User: The target is a SnoaL-like domain-containing protein.

Target sequence: MDNRLQQFLDEAEIKRIHIRYCRGIDRMDWDLVRSCYHPDAIDRHGAYNGGVEGFIEWAAELLPNFECTQHFTGNQYVQVDGDVAYAEHYAQAIHRTKPVDGKLATDWIVNVRYVDRVERRNGEWRIADRVVVLDSQRSDAVSAESAPLENSNAGRRDKDDPSYKCGLV

Starting binder: QRYFEFKNPMPTLEEFKEVNALRDEYLAKLNAVDDPDSPEGRRLRVISDDYHETAQAALGALATV

Folding the sequences together gives this model.
């Protein structure tokens, strides 16, 4: 196989791991999140630092306190060297808080980079070590006029979300 | 000065839960007063607003997932 072709395929697979992560977080699909990591991987998020199962437990307790999240990834920089790779994924993520009587919800918007060591083991790439770097953050008050979109398909963080019914897994 | 202070600069999920519960408690007290514009009503609103801002800040600090 052409080394350039294998490099291209490896880079594509590694980029898809992070996209799978973003979907898993935003849908609170913990099996999907787990699939992004080797079992012995370390995740260094700052507020949580440790193993994959601990990260998932922490995230599963944190994220229901938001009404919804959306992680949008743009730039992805990947360097592959055999069975080891390094990646930097840029993301902007919006975390909307739940409404509380008499108080406006808040959108917490973070600009982060996911800095990864990725390893191919038994023919499969997964994250082995991840550092999340916070570059900047802002917050916006959510006005009452941007309250629920009752006449539209609202996103869900369970298996009833349309993305689980269209043919995706 | 804040009515709730975090132990360290980075809040924990447990501290968020604590201040969020205090916010809910003081909102319940505020909703129970006869006159929300009374001195007691105004005091409860100041406290519940401060706990709410602190709880929101904690969520913001934790929002790097």
């Amino acid at each position: 196989m052409d080394n350039r072709l294998q490099q291209f395929l490896d880079e594509a697979e590694i980029k898809r791991i992070h996209i799978r992560y973003c979907r898993g977080i935003d849908r609170m699909d913990w099996d999907l999140v787990r699939s992004c990591y080797h079992p012995d991987a370390i995740d260094r998020h700052g507020a949580y630092n440790g193993g994959v199962e601990g990260f998932i437990e922490w995230a599963a307790e944190l994220l229901p306190n938001f009404e919804c999240t959306q992680h949008f990834t743009g730039n992805q920089y990947v360097q592959v060297d055999g069975d080891v790779a390094y990646a930097e994924h840029y993301a902007q993520a919006i975390h909307r808080t739940k409404p509380v009587d008499g108080k406006l919800a808040t959108d917490w918007i973070v600009n982060v980079r996911y800095v990864d060591r990725v390893e191919r083991r038994n023919g499969e790439w997964r994250i082995a070590d991840r550092v999340v770097v916070l570059d900047s953050q802002r917050s916006d008050a959510v006005s009452a006029e941007s309250a629920p979109l009752e006449n539209s398909n609202a996103g869900r963080r369970d298996k009833d979300d349309p993305s689980y019914k269209c043919g995706l897994v | 000065q804040r009515y709730f202070e975090f132990k360290n600069p980075m809040p924990t999920l447990e501290e968020f839960k604590e201040v969020n519960a205090l916010r809910d408690e003081y909102l319940a007290k505020l909703n129970a007063v006869d006159d929300p514009d009374s001195p007691e009503g105004r005091r409860l609103r100041v406290i519940s607003d401060d706990y709410h801002e602190t709880a929101q800040a904690a969520l913001g600090a934790l929002a790097t997932v």

All structures and binding outcomes here are computational predictions, and none has been measured.

Evaluate L27F/T64Q in the binder: better, worse, or equivalent? Leu27 rests against target Lys103, and the Thr64 backbone hydrogen-bonds to target His45.

Expert: Equivalent, by prediction, so the start remains the working design. Phe27 shifts to target Asp101, while Gln64 keeps the backbone bond and reaches target Leu134. Binder Gln56 loses its bonds to target Thr106 and Trp108, which may cancel any gain.

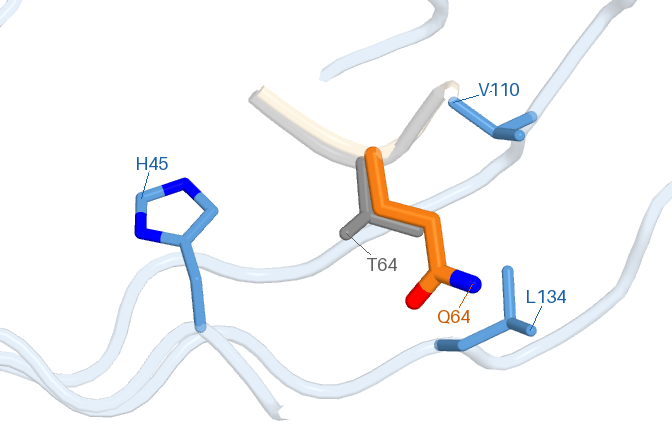
T64Q, with the old side chain gray, the new one orange, and target His45, Val110 and Leu134 blue. These views use one predicted model apiece and draw its polar contacts as dashes; some don't hold up in repeat predictions, and the text doesn't count them.

User: What happens to binding with R23I/A63Y? Arg23, in the binder's first helix, touches target Val100, and Ala63, in its tail, meets target His95.

Expert: Binding probably deteriorates sharply. No reliable bound structure emerges, so the cause is uncertain, but tyrosine may be too large for the space alanine occupies.

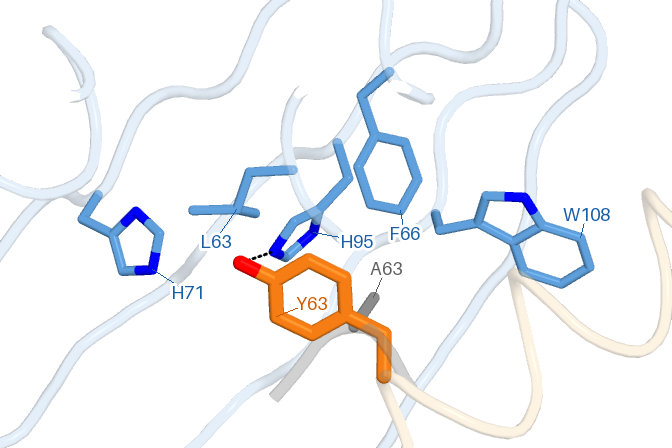
A63Y, with target Phe66, His71, His95 and Trp108.

User: Is binding better after K17R/S48N/A63N, or not? Lys17 forms a salt bridge with target Glu61, Ser48 grazes target Lys103, and Ala63 sits against target His95.

Expert: Not better; it is predicted to be far worse. Arg17 preserves the bridge, Asn48 makes no lasting contact, and Asn63 meets target Phe66 and hydrogen-bonds to target His95. Burying a polar amide there may cost more than the bond repays, though that substitution is not isolated.

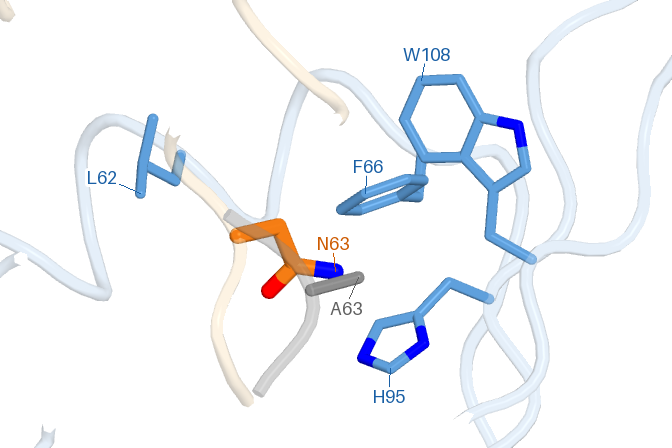
A63N, with target Leu62, Phe66, His95 and Trp108.

User: Is K17Y/L27Q an upgrade or a downgrade? These first-helix positions hold the bridge to target Glu61 and a contact with target Lys103.

Expert: Neither; a predicted sideways move. Tyr17 lies against target Glu61 and hydrogen-bonds to its backbone and to target Asn65, plausibly making up for the bridge. Gln27 only brushes target Asp101. The working design stays.

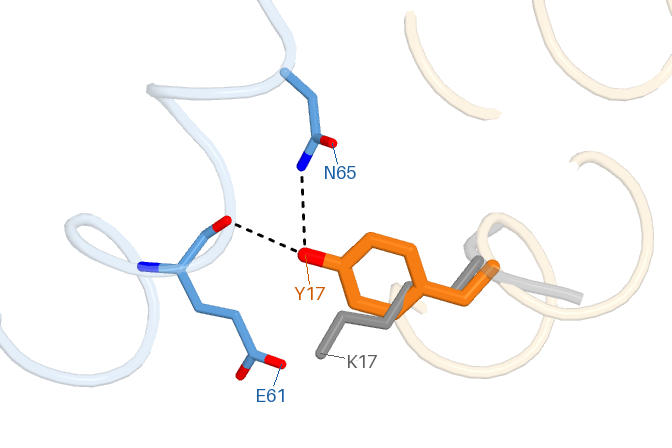
K17Y, with target Glu61 and Asn65.

User: Say whether Q56D/T64I raises binding. Gln56, in the second helix, hydrogen-bonds to target Thr97 and Thr106, and through its backbone to target Trp108. Thr64 has its backbone bond to target His45.

Expert: It does in the predictions, and this variant becomes the working design. Asp56 lets go of target Thr97, keeps the other bonds and settles against target Trp108. Ile64 exchanges its backbone bond for contact with target Leu134. A nonpolar side chain probably suits that leucine, but either substitution could supply the gain.

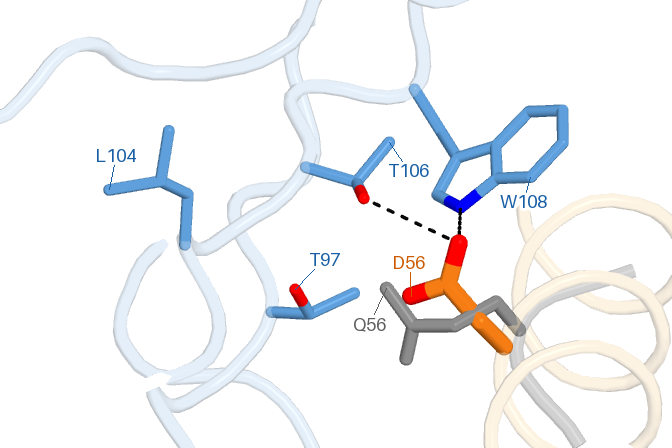
Q56D, with target Thr97, Thr106 and Trp108.

User: Evaluate R23L/V65H: better, worse, or equivalent? Arg23 touches target Val100. The binder's last residue, Val65, nestles among target Ile25, Phe55, Trp58 and Leu63, its backbone bonded to target Tyr21, His45 and Tyr114.

Expert: A worse binder, as modelled. His65 retains the backbone bonds but loses target Ile25 and Phe55, and Leu23 hardly reaches target Val100. The flat imidazole may fit this greasy pocket less well than branched valine.

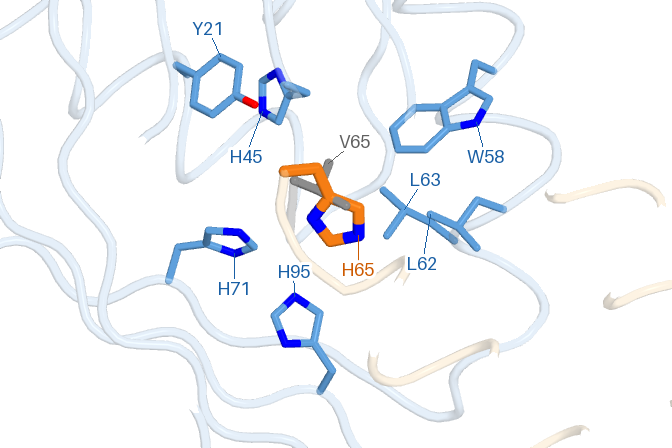
V65H, with target Tyr21, His45, Trp58 and Leu63.

User: What happens when the binder carries L13T/K17E/V65F? Leu13, in the first helix, lies against target Glu61 and Leu62, Lys17 pairs with that glutamate, and Val65 occupies the pocket.

Expert: Binding probably deteriorates. Thr13 hydrogen-bonds to target Trp58 but leaves target Glu61, which now faces the like charge of binder Glu17. Phe65 reaches target Phe66 and His95 while losing Ile25 and Phe55. Charge repulsion and altered nonpolar packing could both contribute.

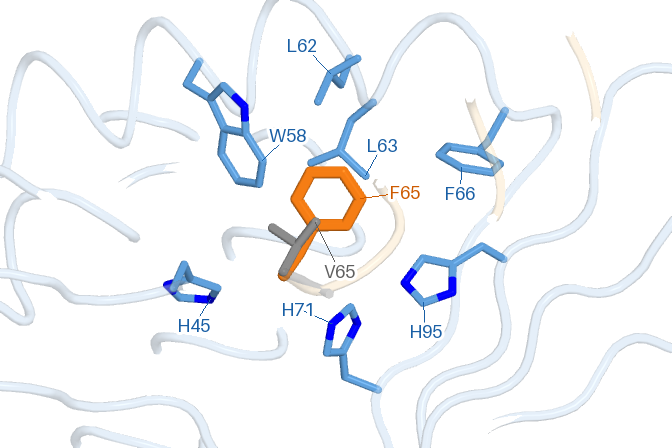
V65F, with target Trp58, Leu63, Phe66 and His95.

User: Is binding better after D49Y/G60F/A61L, or not? Along the second helix, Asp49 forms a salt bridge with target Lys103, the Gly60 backbone bonds to target Gln137, and Ala61 skims that glutamine.

Expert: No, it is expected to be worse. Tyr49 trades the bridge for packing and a bond to the backbone of target Asp101, and Leu61 grazes target Ala47. Phe60 presses against target Phe66, Thr97, Thr106 and Trp108. Binder Asp56 loses its hydrogen bonds there, suggesting that the ring crowds its partners.

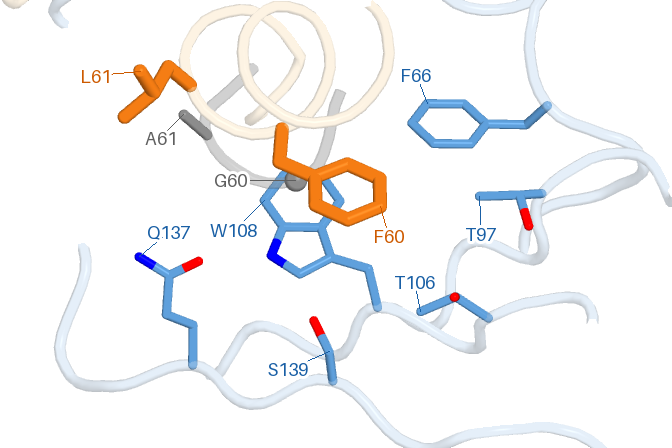
G60F/A61L, with target Phe66, Thr106, Trp108 and Gln137.

User: Is L13A/L59Y/L62M an upgrade or a downgrade? Leu13 touches target Glu61 and Leu62, Leu59 covers target Asn65 and Phe66, and binder Leu62 meets the target's own Leu62.

Expert: A large predicted downgrade. Ala13 scarcely reaches target Glu61. Tyr59 adds target Thr97 and a bond to the backbone of target Asn65, and Met62 keeps its partner, but binder Asp56 loses target Trp108. Lost packing at 13 or extra bulk at 59 may be responsible.

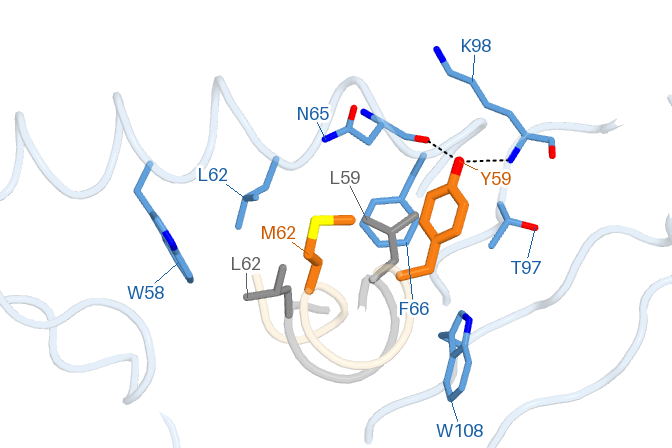
L59Y/L62M, with target Leu62, Asn65, Phe66 and Thr97.

User: Say whether L13A/L27T raises binding. Leu13 rests on target Glu61 and Leu62, while Leu27 now only skims target Val100 and Asp101.

Expert: It doesn't; it lowers predicted binding steeply. Ala13 just grazes target Trp58, Thr27 has no stable partner, and binder Asp49 and His52 lose target Lys103. Both variants with Ala13 fare badly, which suggests this position needs a larger side chain, although neither changes it alone.

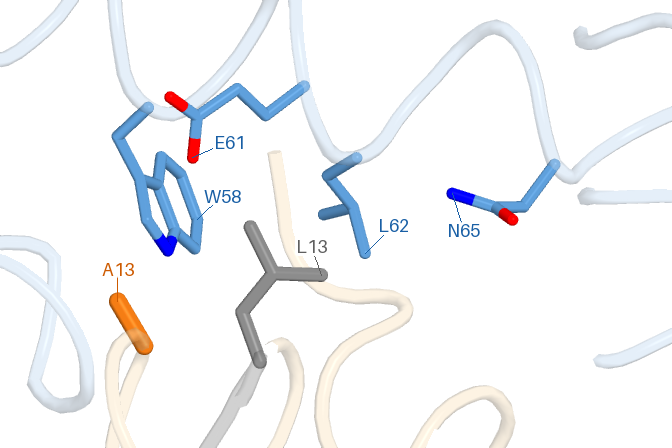
L13A, with target Trp58, Glu61 and Leu62.

User: Evaluate D49I/L62Y/I64M: better, worse, or equivalent? Asp49 pairs with target Lys103, binder Leu62 touches target Leu62, and Ile64 touches target Leu134.

Expert: A much worse binder by prediction, with no dependable placement on the target. Isoleucine cannot form the salt bridge, and tyrosine may overfill a snug contact between leucines, but there are no contacts to confirm either idea.

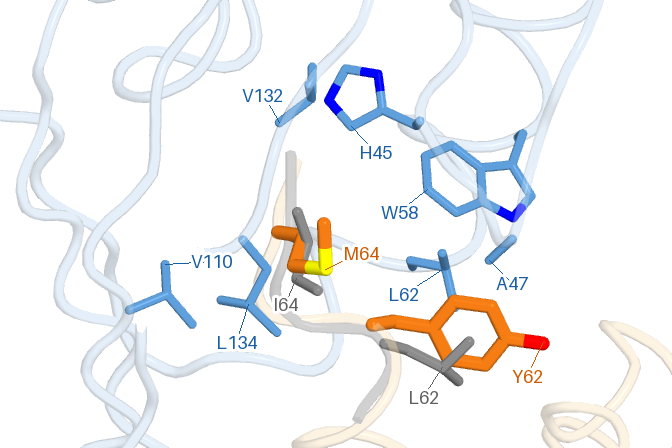
L62Y/I64M, with target Trp58, Leu62, Val110 and Leu134.

User: What happens with K17R/L27A/I64V? Lys17 bridges to target Glu61, Leu27 brushes target Val100 and Asp101, and Ile64 leans on target Leu134.

Expert: Binding probably weakens. Arg17 and Val64 keep their partners, while Ala27 has none. Elsewhere, binder Asp56 loses its bonds to target Thr106 and Trp108, so the smaller side chains may let the binder sit differently.

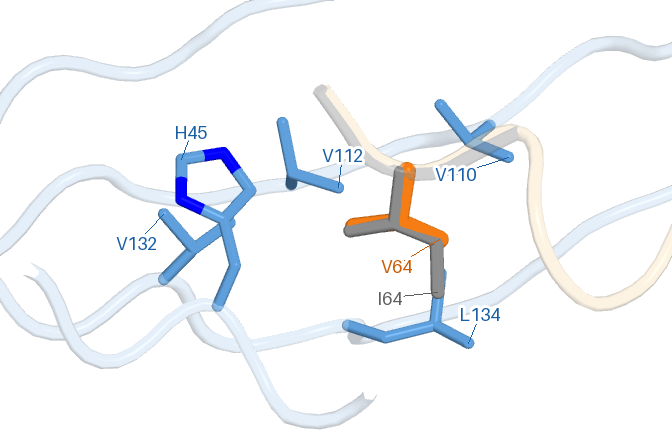
I64V, with target Val110, Val112, Val132 and Leu134.

User: Is binding better after L13I/V65Q, or not? Leu13 contacts target Glu61 and Leu62, and Val65 fills the pocket lined by target Ile25, Phe55, Trp58 and Leu63.

Expert: Not better; computed binding is about unchanged, and the working design stays. Ile13 keeps its partners and adds target Trp58. Gln65 loses the pocket and the backbone bonds, merely brushing target His45 and Trp58. The contacts don't explain why this costs so little. Ile13 may compensate, or the pocket may matter less than it appears to.

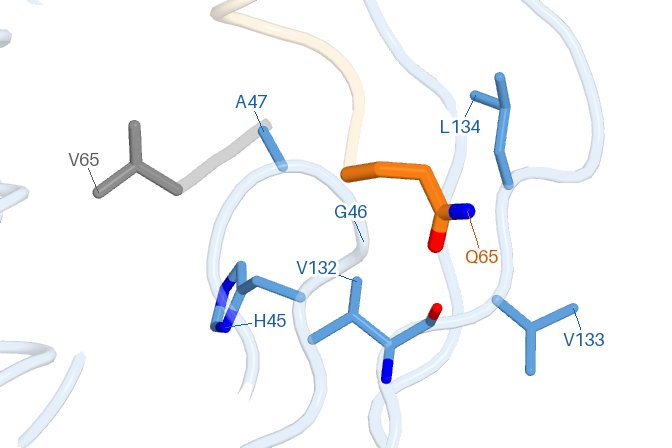
V65Q, with the old binder laid onto the new pose, beside target His45, Ala47, Val132 and Leu134.

User: Is F16N/G60V an upgrade or a downgrade? Phe16, in the first helix, rests on target Asn65, and the Gly60 backbone bonds to target Gln137.

Expert: A severe downgrade in the predictions, which yield no convincing complex. Valine may not fit where glycine lets the helix approach the target, consistent with the Phe60 variant. Removing the aromatic ring at 16 could also hurt.

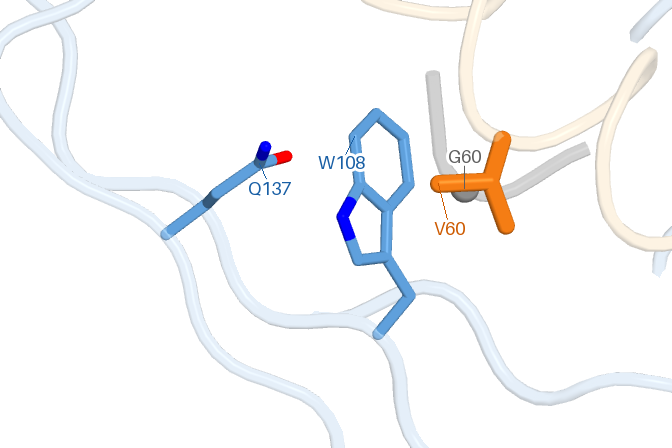
G60V, with target Trp108 and Gln137.

User: Say whether F16K/D56I/L59P raises binding. Phe16 touches target Asn65, Asp56 bonds to target Thr106 and Trp108, and Leu59 covers target Asn65 and Phe66.

Expert: It doesn't; expected binding falls greatly, and the binder's placement is unresolved. Proline probably disrupts the second helix because it lacks a backbone amide hydrogen, and isoleucine cannot replace aspartate's side-chain hydrogen bond.

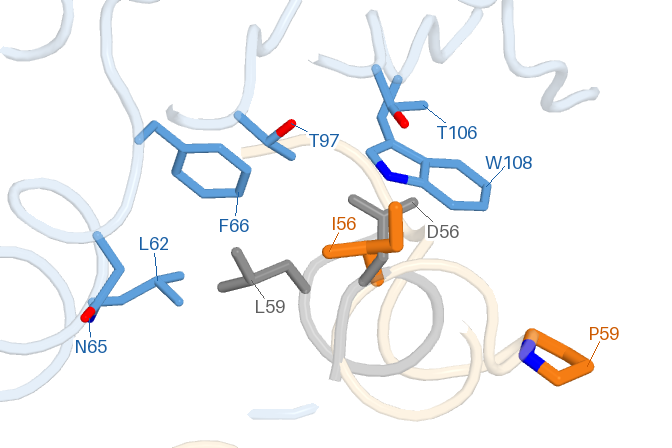
D56I/L59P, with the variant laid onto the earlier design's pose, beside target Asn65, Phe66, Thr106 and Trp108.

User: Evaluate L13K/H52N: better, worse, or equivalent? Leu13 meets target Glu61 and Leu62, and His52, in the second helix, meets target Val100 and Lys103.

Expert: A far worse binder, as computed. Lys13 only skims target Glu57, Trp58 and Glu61, forming no salt bridge. Asn52 hardly touches target Lys103, and binder Asp49 loses its bridge there. A nearby opposite charge seems a poor replacement for leucine's packing, though Asn52 may share the blame.

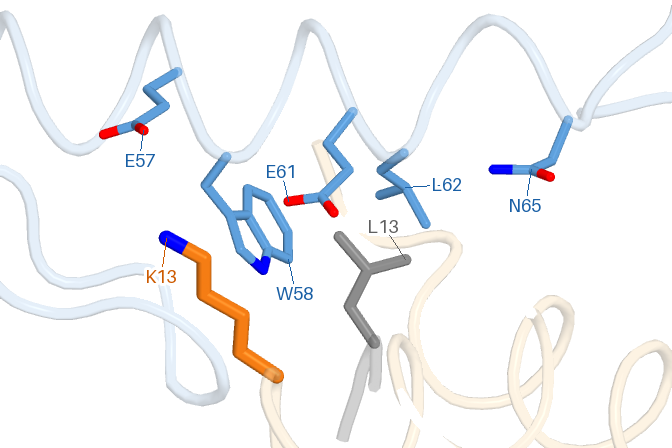
L13K, with target Glu57, Trp58, Glu61 and Leu62.

User: What happens with R23D/L62H/A63G? Arg23 touches target Val100, binder Leu62 meets target Leu62, and Ala63 tucks against target Phe66 and His95.

Expert: Binding probably deteriorates a great deal, even though Asp23 gains a salt bridge to target Lys103. His62 still meets the target leucine but is more polar, and Gly63 replaces alanine's packing with a backbone bond to target His95. Poorer nonpolar contact and a floppier tail may outweigh the new bonds.

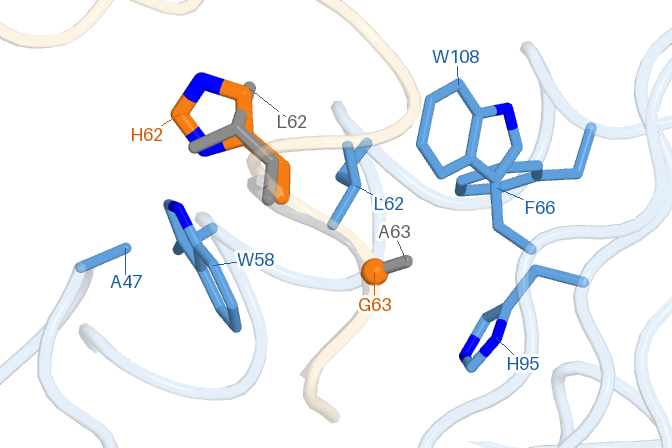
L62H/A63G, with target Leu62, Phe66 and His95.

User: Is binding better after M10Q/D37N/S48A, or not? Met10, in a loop, touches target Ala47. Loop residue Asp37 and second-helix Ser48 have no consistent target contact.

Expert: Better, yes, by prediction, and this variant becomes the working design. Gln10 only grazes target Ala47, and Asn37 and Ala48 have no steady partners, so their contacts don't explain the gain. It may be indirect: binder Leu13 now also reaches target Trp58, and alanine tends to stabilize helices.

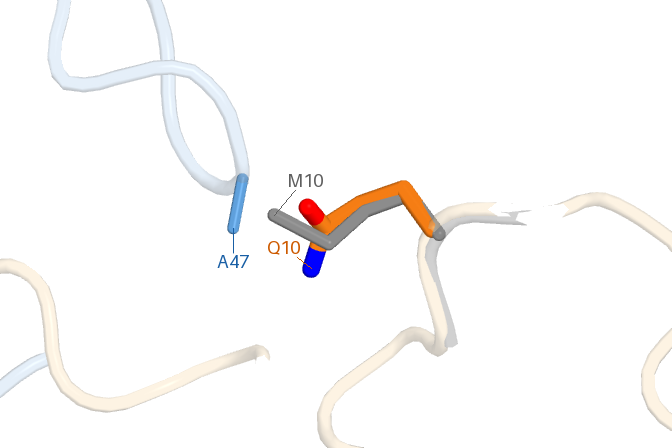
M10Q, with target Ala47.

User: Is R23V/H52Y/I64Q an upgrade or a downgrade? Arg23 rests on target Val100, His52 on target Lys103, and Ile64 on target Leu134.

Expert: A predicted downgrade. Tyr52 adds target Val100 and a bond to the backbone of target Leu104, but Val23 loses contact, and Gln64 only brushes target Val110, Val112, Val132 and Leu134. That nonpolar strand surface probably prefers isoleucine, which fits with the earlier Gln64 variant merely matching a design with threonine.

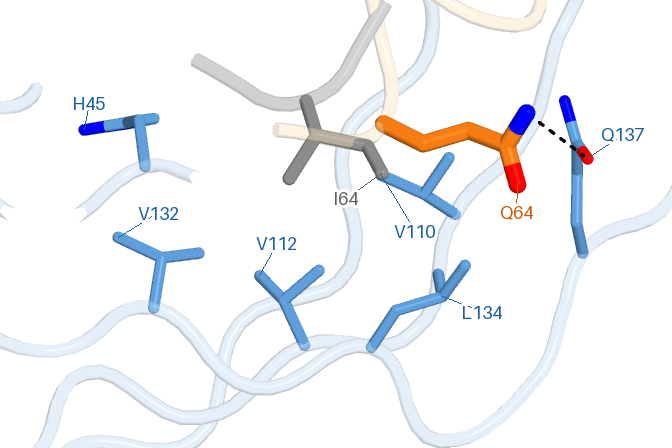
I64Q, with target Val110, Val112, Val132 and Leu134.

User: Which design is best overall, and what does this target want from a binder?

Expert: The best carries M10Q/D37N/S48A/Q56D/T64I and is predicted to bind far better than the start.

Final binder: QRYFEFKNPQPTLEEFKEVNALRDEYLAKLNAVDDPNSPEGRRLRVIADDYHETADAALGALAIV

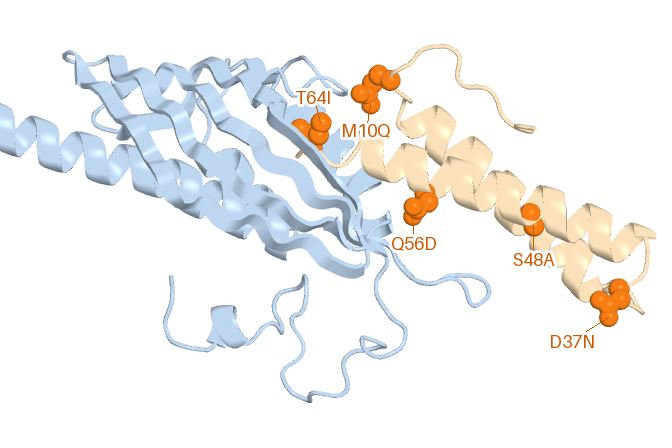
The final complex, with the target pale blue, the binder pale orange, and side chains that differ from the start as orange spheres.

The predictions favor closely fitted nonpolar contacts, though every variant combines substitutions, so individual preferences are inferred. Binder position 13 suits leucine or isoleucine against target Trp58, Glu61 and Leu62. Leucines at 59 and 62 cover target Phe66 and Leu62, alanine at 63 fits beside target His95, and isoleucine at 64 meets target Leu134. Valine at 65 fills the pocket, although a variant with Gln65 and Ile13 holds level without it.

Among polar contacts, they favor binder Asp56 bonded to target Thr106 and Trp108, and binder Asp49 paired with target Lys103. The salt bridge from binder position 17 appears replaceable by tyrosine's hydrogen bonds.

On the binder, they disfavor small or charged residues at 13, an acid at 17, proline at 59, bulk in place of Gly60 or Ala63, glycine at 63, and rings at 62 or 65. Added contacts often accompany weaker predicted binding, so a new side chain is most promising when it preserves the fit of its neighbors.